# Swap by Swap: A Minibinder for a DUF305 Domain-Containing Protein

The target is a DUF305 domain-containing protein from Streptosporangiales.

Target sequence: MFAEMMIPHHRQAVEMAKPAEDRAGSSQVRELAAKIEAAQTPEIQTMSGWLTGWGLKAPGEGAMPMDHGMPGMMSASDMKKLERLSGAAFDKAFLTMMIRHHEGAIAMAKEEQANGAYEPARRMAASIVSSQSAEIRTMKELLK

Starting minibinder sequence: SNMTREEEIEEFIRNVKAHIYYVKAFKLSLKHGPDMTPKSAEFYRKFLIKYLNYLIRRAKELLQ

Here is the predicted structure of the unmutated complex.
């Protein structure tokens, strides 16, 4: 269940981060967004590989908003709002939304660390908790 | 969002299909045991119930 739920969660983070290259007002937000995209794309590939290796179907790219069922997911309306912003307004919305999004990922990762059965997934979950907690601290400082 | 009624119905159908996917994934995880503990199962069961309640509410809104 961890991989099936975390894959679409990560895909949305990549979708949120992609516009920052052209739309972010500050270089710090642009650089942070690039780091988030770079870190989460390989994790999507790894989790998809686990599912297919087990003979399970990975979630399809178009199959998956559980936007009110998964912790911290953005709605379609939230995503459209972000896509229309630029400059300081983009920075504020991106940081606020990504903090909430990261908090959701951390909640799922802590569950996997504590109660998961597959050791590589538990290791990835530990890495997610560590790195995304640090990113939340960075994002909160950038909102000041 | 300013979605049309048809777009809202299509989104609802996609969300139902997504829920079906996760129910099937949950059943497979329970059947294979080593991939899920009782505490992990409770965590994911809560998400599945929460999302089903959302779908019921959404269906009622679309009937109006």
């Amino acid at each position: 269940m961890f991989a099936e739920m975390m894959i679409p969660h990560h895909r949305q983070a990549v979708e949120m981060a992609k516009p920052a290259e052209d739309r972010a007002g500050s270089s710090q937000v642009r650089e942070l967004a690039a780091k988030i995209e770079a870190a989460q794309t390989p994790e999507i590939q790894t989790m998809s590989g686990w599912l297919t290796g087990w003979g399970l179907k990975a979630p399809g790219e178009g199959a998956m908003p559980m936007d009110h069922g998964m912790p911290g997911m953005m709605s379609a309306s939230d995503m459209k709002k972000l896509e229309r912003l630029s400059g300081a307004a983009f920075d504020k919305a991106f940081l606020t939304m990504m903090i909430r999004h990261h908090e959701g990922a951390i909640a799922m990762a802590k569950e996997e660390q504590a109660n998961g059965a597959y050791e590589p997934a538990r290791r990835m979950a530990a890495s997610i908790v560590s790195s995304q907690s640090a990113e939340i601290r960075t994002m909160k400082e950038l909102l000041k | 969002s300013n979605m049309t009624r048809e777009e809202e119905i299509e989104e609802f159908i996609r969300n139902v299909k997504a829920h079906i996917y996760y129910v099937k994934a949950f059943k497979l995880s329970l059947k294979h045991g080593p991939d899920m503990t009782p505490k992990s199962a409770e965590f994911y069961r809560k998400f599945l119930i929460k999302y089903l309640n959302y779908l019921i509410r959404r269906a009622k809104e679309l009937l109006q």

All the structures and binding outcomes below come from a computer model's predictions, not from laboratory measurements.

## K39E

Q: The starting design is the first parent, and the model cannot place it clearly on the target, so K39 has no dependable contacts to report. K39 sits near the start of the binder's helix 2. What happens when this positive side chain becomes a negative one?

A: Predicted binding is greatly improved, and K39E joins the parent. The candidate now has a clear predicted pose, with E39 resting against target N115. That one contact hardly explains so large a change. An acidic residue near the start of a helix often steadies it, which may contribute.

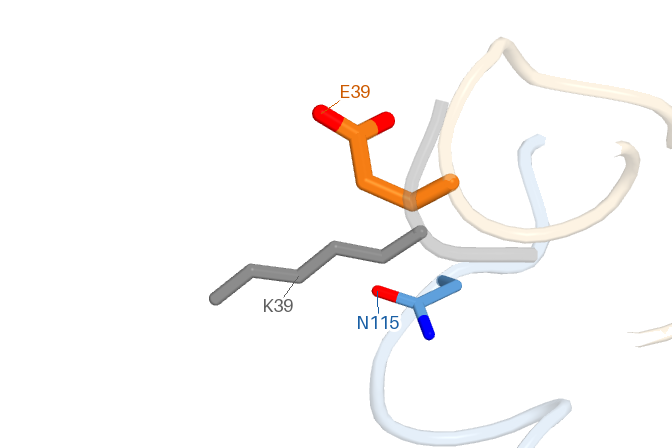
Close-up of K39E beside target N115, with the old side chain in gray, the new one in orange and the target in blue. Dashes in these pictures mark polar contacts in a single prediction; the text counts only contacts that most of the models share.

## A18E

Q: In the parent, A18 lies on helix 1 and sits against target M64 and M66. What does a longer, charged side chain do there?

A: Against the parent, predicted binding is greatly reduced, and the clear pose disappears. The parent keeps A18. A likely reason is that a bulky negative charge suits the space beside two methionines less well than a small, nonpolar alanine does.

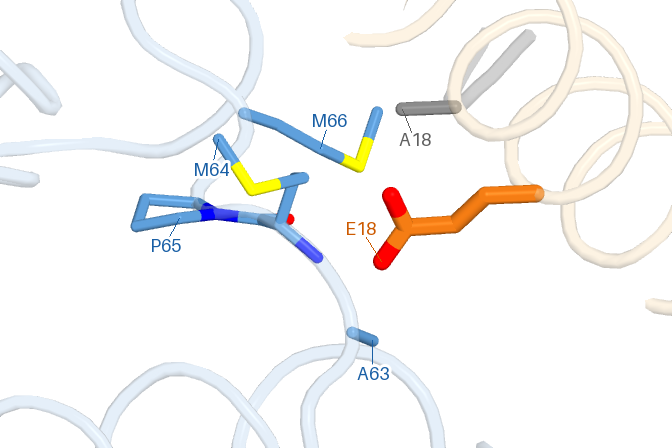
Close-up of A18E, with target A63, M64, P65 and M66 drawn.

## F26R, M36F and F43Y

Q: This candidate makes three swaps at once. In the parent, F26 on helix 1 and M36 in the loop between the helices both touch target M1, while F43 on helix 2 lies against target E111. How does the set fare?

A: The model loses its clear placement, and predicted binding is greatly reduced, so the parent is unchanged. F26R may matter, since it replaces a large aromatic ring next to a methionine with a positive charge. Because the three swaps arrive together, though, none can be singled out.

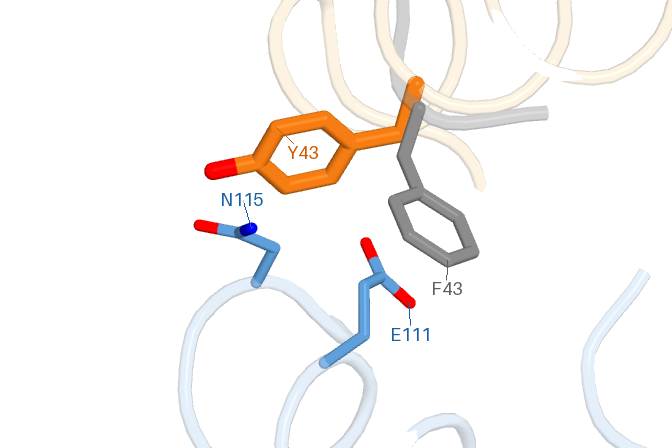
Close-up of F43Y, with the variant laid onto the earlier design's pose and target E111 and N115 drawn.

## M3T, R14Y and A25Q

Q: Three more swaps come as a group. M3, in the loop before helix 1, touches target S77. R14, on helix 1, lies along target M64. A25, further down the same helix, makes only slight contact with target M1 and E4. Can the parent absorb all three?

A: It cannot, according to the model: predicted binding is greatly reduced and no clear pose remains. The parent stands. M3T does give up a long nonpolar side chain for a short polar one, but the result belongs to the group and cannot be divided among its members.

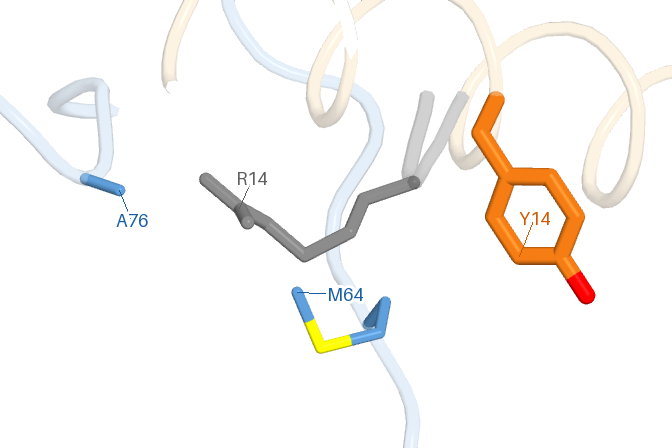
Close-up of R14Y, with the variant laid onto the earlier design's pose and target M64 and A76 drawn.

## D35V

Q: D35 sits in the loop between the helices. Its side chain hydrogen-bonds to the backbone of target A117 and Y118, its own backbone pairs with that of A117, and it also touches W54 and Y118. It lies close to target E112, which carries the same charge. Is nonpolar valine a fair replacement?

A: Predicted binding is reduced, and D35 stays in the parent. V35 keeps only a slight contact with target A117. Elsewhere, Y21 gains contacts with target E4 and K57, including a hydrogen bond to the K57 backbone, while N15 loses its contacts with D67 and A18 loses M66. The probable cause is that valine's side chain cannot form hydrogen bonds, and easing the like charge near E112 does not make up for that.

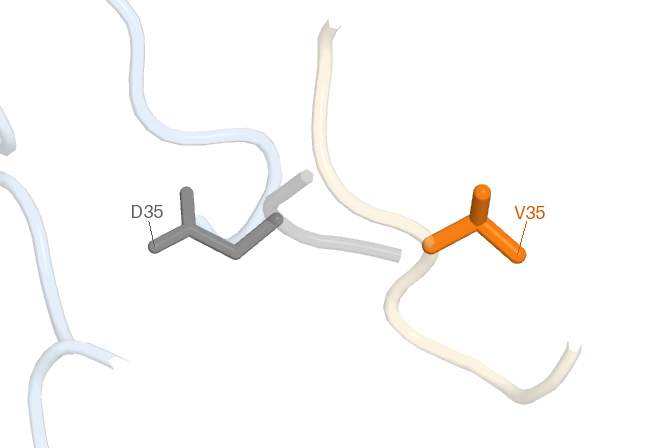
Close-up of D35V, with the old binder laid onto the new pose and no target residue close enough to be drawn.

## G33D

Q: G33 is in the same loop and only grazes target L56. What might an acidic side chain add?

A: Predicted binding is improved, and G33D joins K39E in the parent. D33 hydrogen-bonds to the backbone of target M1 and touches W54, although it also sits near the like-charged E4. Nearby, K17 gains contact with target M64, while D35 gives up W54. The likely benefit is a side chain able to hydrogen-bond where glycine has none.

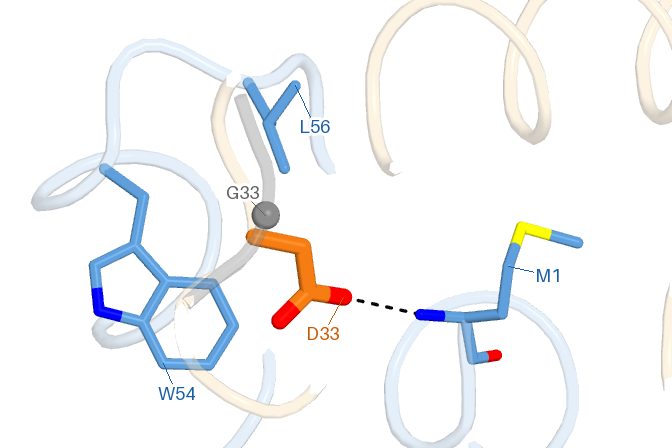
Close-up of G33D, with target M1, W54 and L56 drawn.

## A25L

Q: A25, on helix 1, has slight contact with target M1 and E4. Here it is swapped alone, for a larger nonpolar residue. Does the extra bulk help?

A: Predicted binding is greatly reduced, so the parent keeps A25. L25 does reach target E4, and F47 and Y51 pick up contacts with P71, D67 and H68. Against that, N15 loses its hydrogen bond to the D67 backbone, K17 loses M64 and H19 loses M66. The added size may disturb how the helix sits, but the contacts do not settle the matter.

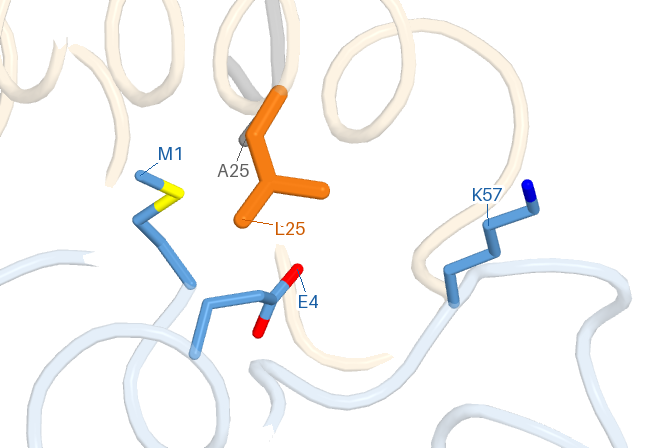
Close-up of A25L, with target M1, E4 and K57 drawn.

## H19F

Q: H19, on helix 1, lies against target M66. Would a fully nonpolar ring do better beside a methionine?

A: Not by this prediction: binding is reduced, and H19 remains in the parent. F19 still touches target M66. Y22 gains contact with E4 and a hydrogen bond to its backbone, while K17 loses M64 and L48 loses M66. Since the contact at position 19 survives, the contacts give no clear local reason.

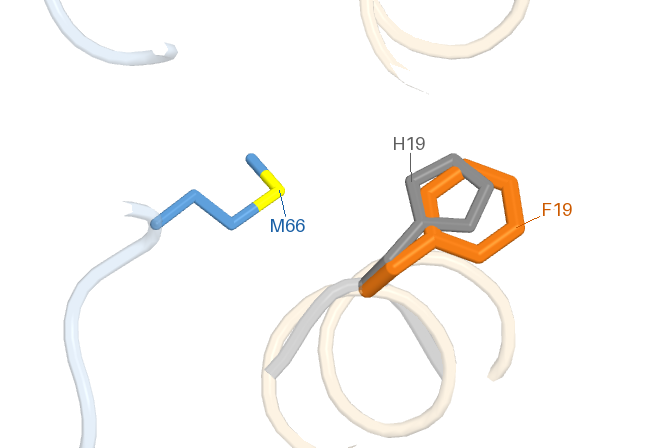
Close-up of H19F, with target M66 drawn.

## A18E on the newer parent

Q: The same swap returns, now with D33 in the background. A18 still sits against target M64 and M66. Does the changed parent alter the answer?

A: The pose survives this time, yet predicted binding is still reduced, and A18 stays. E18 keeps M64 but not M66. Y51 gains H68, while R14 and K17 both lose M64 and N15 no longer rests on D67. As before, a larger, charged side chain is probably a poor fit at this position.

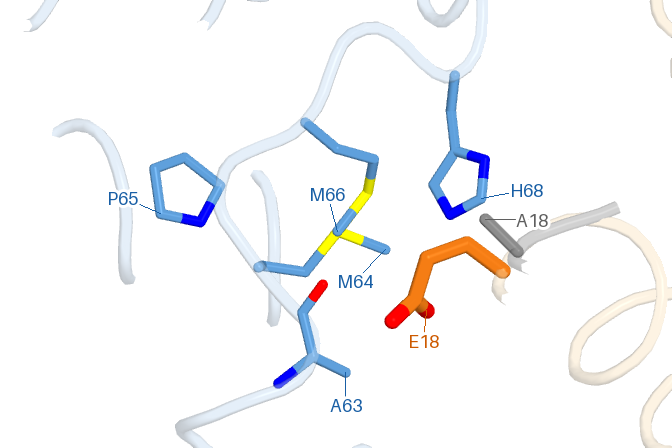
Close-up of A18E, with target A63, M64, P65, M66 and H68 drawn.

## F26A

Q: F26, on helix 1, touches target M1. This candidate trims it to alanine and changes nothing else. How much rides on the ring?

A: A great deal, it seems: predicted binding is greatly reduced and the clear pose is lost. The parent keeps F26. Alanine is nonpolar too, so the loss probably reflects the missing size of the aromatic ring.

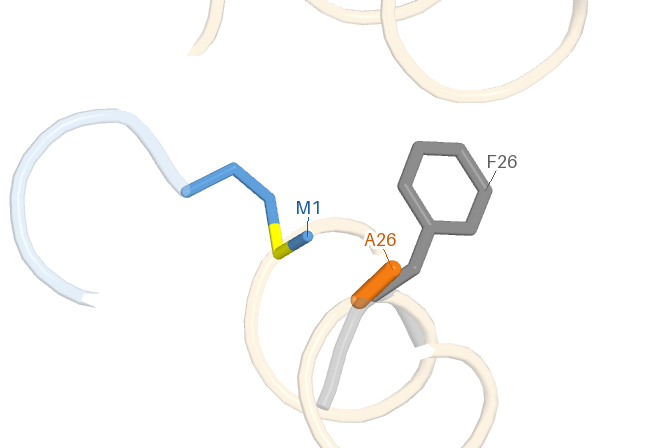
Close-up of F26A, with the variant laid onto the earlier design's pose and target M1 drawn.

## Y21D

Q: Y21, on helix 1, makes only light contact with target K57, A58 and P59. Could a negative charge near K57 serve better?

A: Predicted binding is greatly reduced, with no clear pose, and the parent holds on to Y21. Opposite charges would be expected to attract, so charge does not explain the result. Losing the aromatic bulk may matter, but such slight contacts leave the size of the drop unexplained.

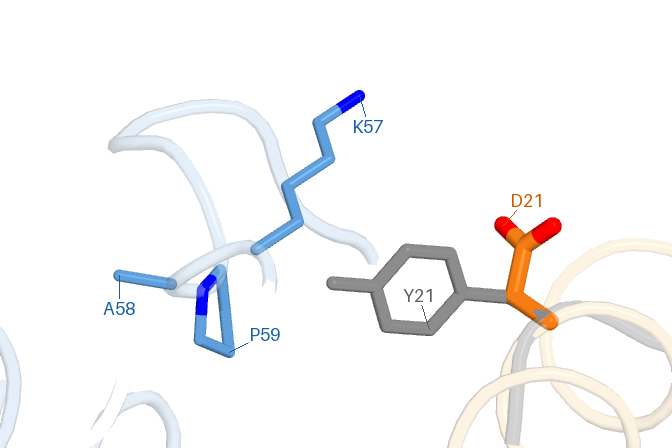
Close-up of Y21D, with the variant laid onto the earlier design's pose and target K57, A58 and P59 drawn.

## N15L, A25L and Y51E

Q: A25L comes back with two companions. N15, on helix 1, touches target D67 and hydrogen-bonds to its backbone. A25 still has slight contact with M1 and E4. Y51, on helix 2, touches M66 and G69 and hydrogen-bonds to the D67 backbone. What does the trio do?

A: Predicted binding is improved, and all three swaps join K39E and G33D in the parent. L15 still touches target D67, L25 reaches E4, and E51 meets M66 and H68 while hydrogen-bonding to the backbone of H68 and G69. Elsewhere, E7 forms a salt bridge with K80, E11 touches A76 and Y22 touches P65, while A18 and H19 lose M66 and S29 loses M1. A25L did badly alone on this same parent, so its companions evidently change its effect, but nothing here separates their shares.

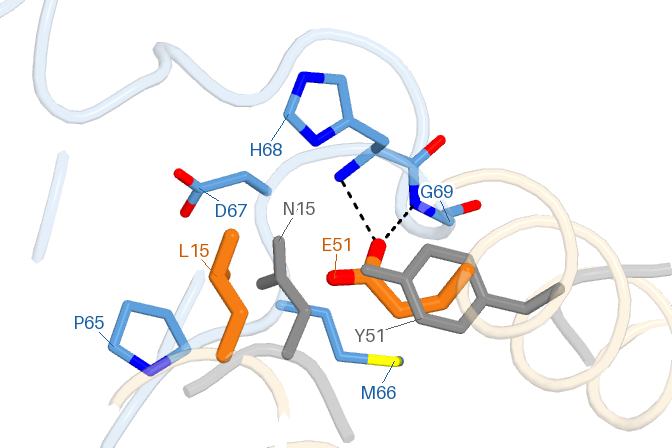
Close-up of Y51E and N15L, with target P65, M66, D67, H68 and G69 drawn.

## Y22L

Q: Y22, on helix 1, touches target M5, P8, P65 and M66. Can leucine, nonpolar but without a ring, take its place?

A: Predicted binding is reduced, so Y22 stays in the parent. L22 touches M5, M64 and H68 instead, and F47 gains M5. The E7 salt bridge with K80 is lost, as are E11's contact with A76 and F43's with M108. Leucine's smaller, non-aromatic side chain probably fills this site less well.

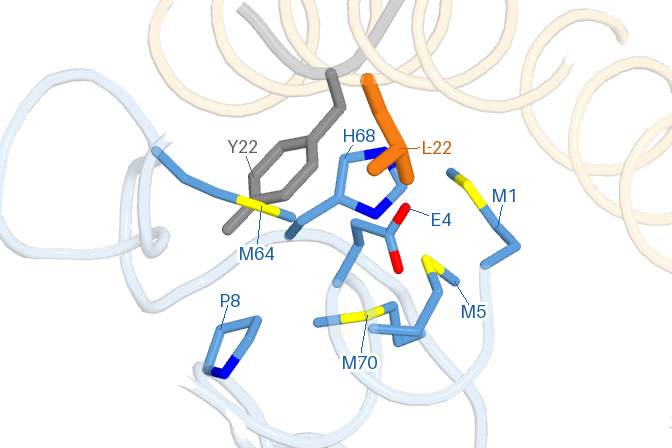
Close-up of Y22L, with target M1, E4, M5, P8, M64, H68 and M70 drawn.

## D33G

Q: This swap puts the original glycine back in the loop. In the parent, D33 hydrogen-bonds to the backbone of target M1, touches W54 and lies near like-charged E4. Is D33 still useful now that other positions have changed?

A: It appears to be: predicted binding is reduced without it, and D33 remains. G33 only brushes target L56. D35 regains W54 and S40 gains hydrogen bonds to E111, but the E7 salt bridge, E11's contact with A76 and Y22's with M5 all vanish. The lost side-chain hydrogen bond is a likely contributor.

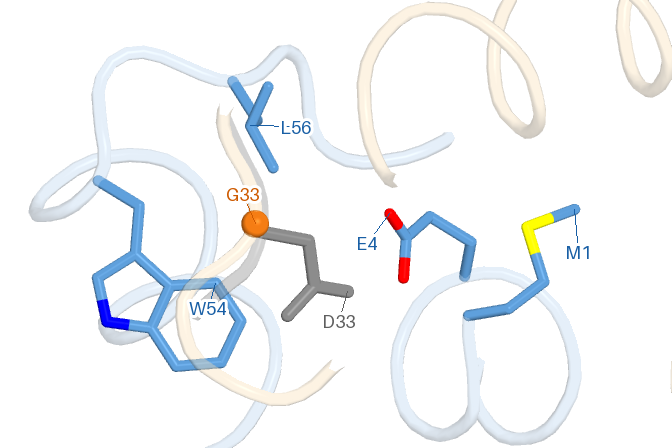
Close-up of D33G, with target M1, E4, W54 and L56 drawn.

## S1W, L15H and S40L

Q: Three swaps again. S1, at the binder's start, lightly touches target S77 and R84. L15, on helix 1, sits against D67. S40, on helix 2, has faint contact with E111 and N115. Do larger side chains at both ends and a histidine in the middle help?

A: Predicted binding is greatly reduced, and the parent is unchanged. W1 does meet target R84, H15 meets H68, and L40 meets E111 and N115. D35 gains G116 and F47 trades M108 for M5, but the E7 salt bridge and E11's contact with A76 are gone. Nonpolar leucine beside charged E111 and polar N115 may be a poor match, though the three effects cannot be separated.

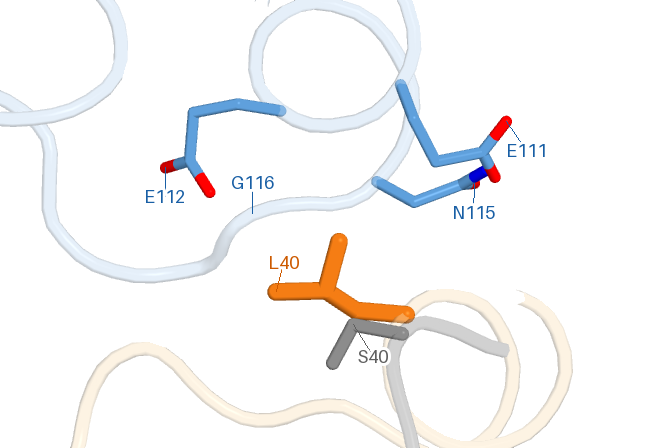
Close-up of S40L, with target E111, E112, N115 and G116 drawn.

## L28V

Q: L28, on helix 1, slightly touches target L56. Does a somewhat smaller nonpolar side chain change anything?

A: Predicted binding is essentially unchanged, and the parent keeps L28. V28 still meets target L56, which fits a swap between two similar nonpolar residues.

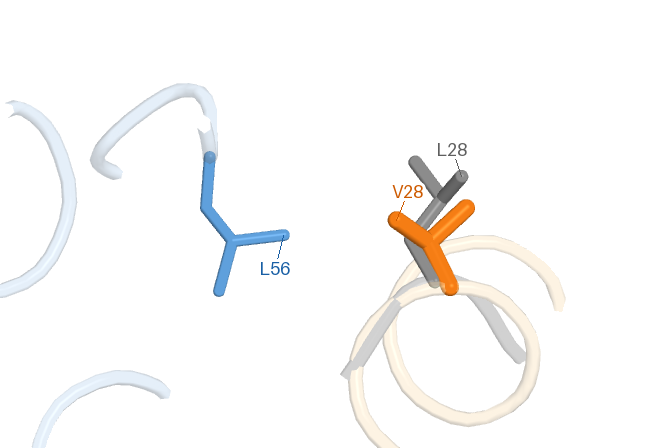
Close-up of L28V, with target L56 drawn.

## The best design

The overall best is the parent carrying K39E, G33D, N15L, A25L and Y51E. Its predicted binding is greatly improved over the starting design, and its predicted pose is clear.

Final sequence: SNMTREEEIEEFIRLVKAHIYYVKLFKLSLKHDPDMTPESAEFYRKFLIKELNYLIRRAKELLQ

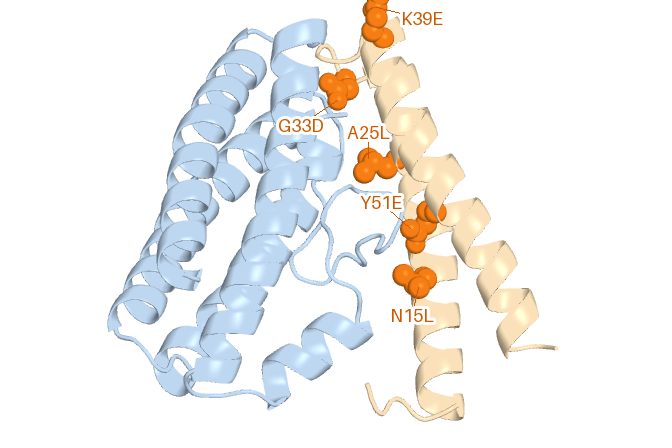
The whole final complex, with the target in pale blue, the binder in pale orange and the side chains that differ from the start as orange spheres.

## What this target wants from a binder

The predictions favor large aromatic residues on helix 1 facing the target's methionines. F26 meets M1, and trimming it to alanine is costly. Y22 meets M5 and M66, and leucine is a weaker substitute. On helix 2, Y44 and F47 also touch methionines, though neither is tested here. Y21 is worth keeping as well, at least over aspartate, even though its contacts are slight.

Position 18 favors a small, nonpolar residue: glutamate does worse there on two different parents. That is a lesson about the position, not a ban on charge near methionine, since R14 lies against M64 in the final design.

In the loop between the helices, the predictions favor acidic side chains that hydrogen-bond to the target's backbone. D33 bonds to M1, and both adding and removing it point the same way. D35 bonds to A117 and Y118, and valine does not replace it. Both work despite nearby E4 and E112. At the start of helix 2, E39 is strongly favored over lysine, for reasons the contacts leave partly open.

Other lessons are less certain. L15, L25 and E51 are favored as a set, but leucine at 25 is unfavorable without the other two. H19 is preferred to phenylalanine, while position 28 accepts leucine or valine equally well. The swaps to avoid most clearly are those that shrink F26, put charge at position 18 or remove the hydrogen-bonding side chains at 33 and 35.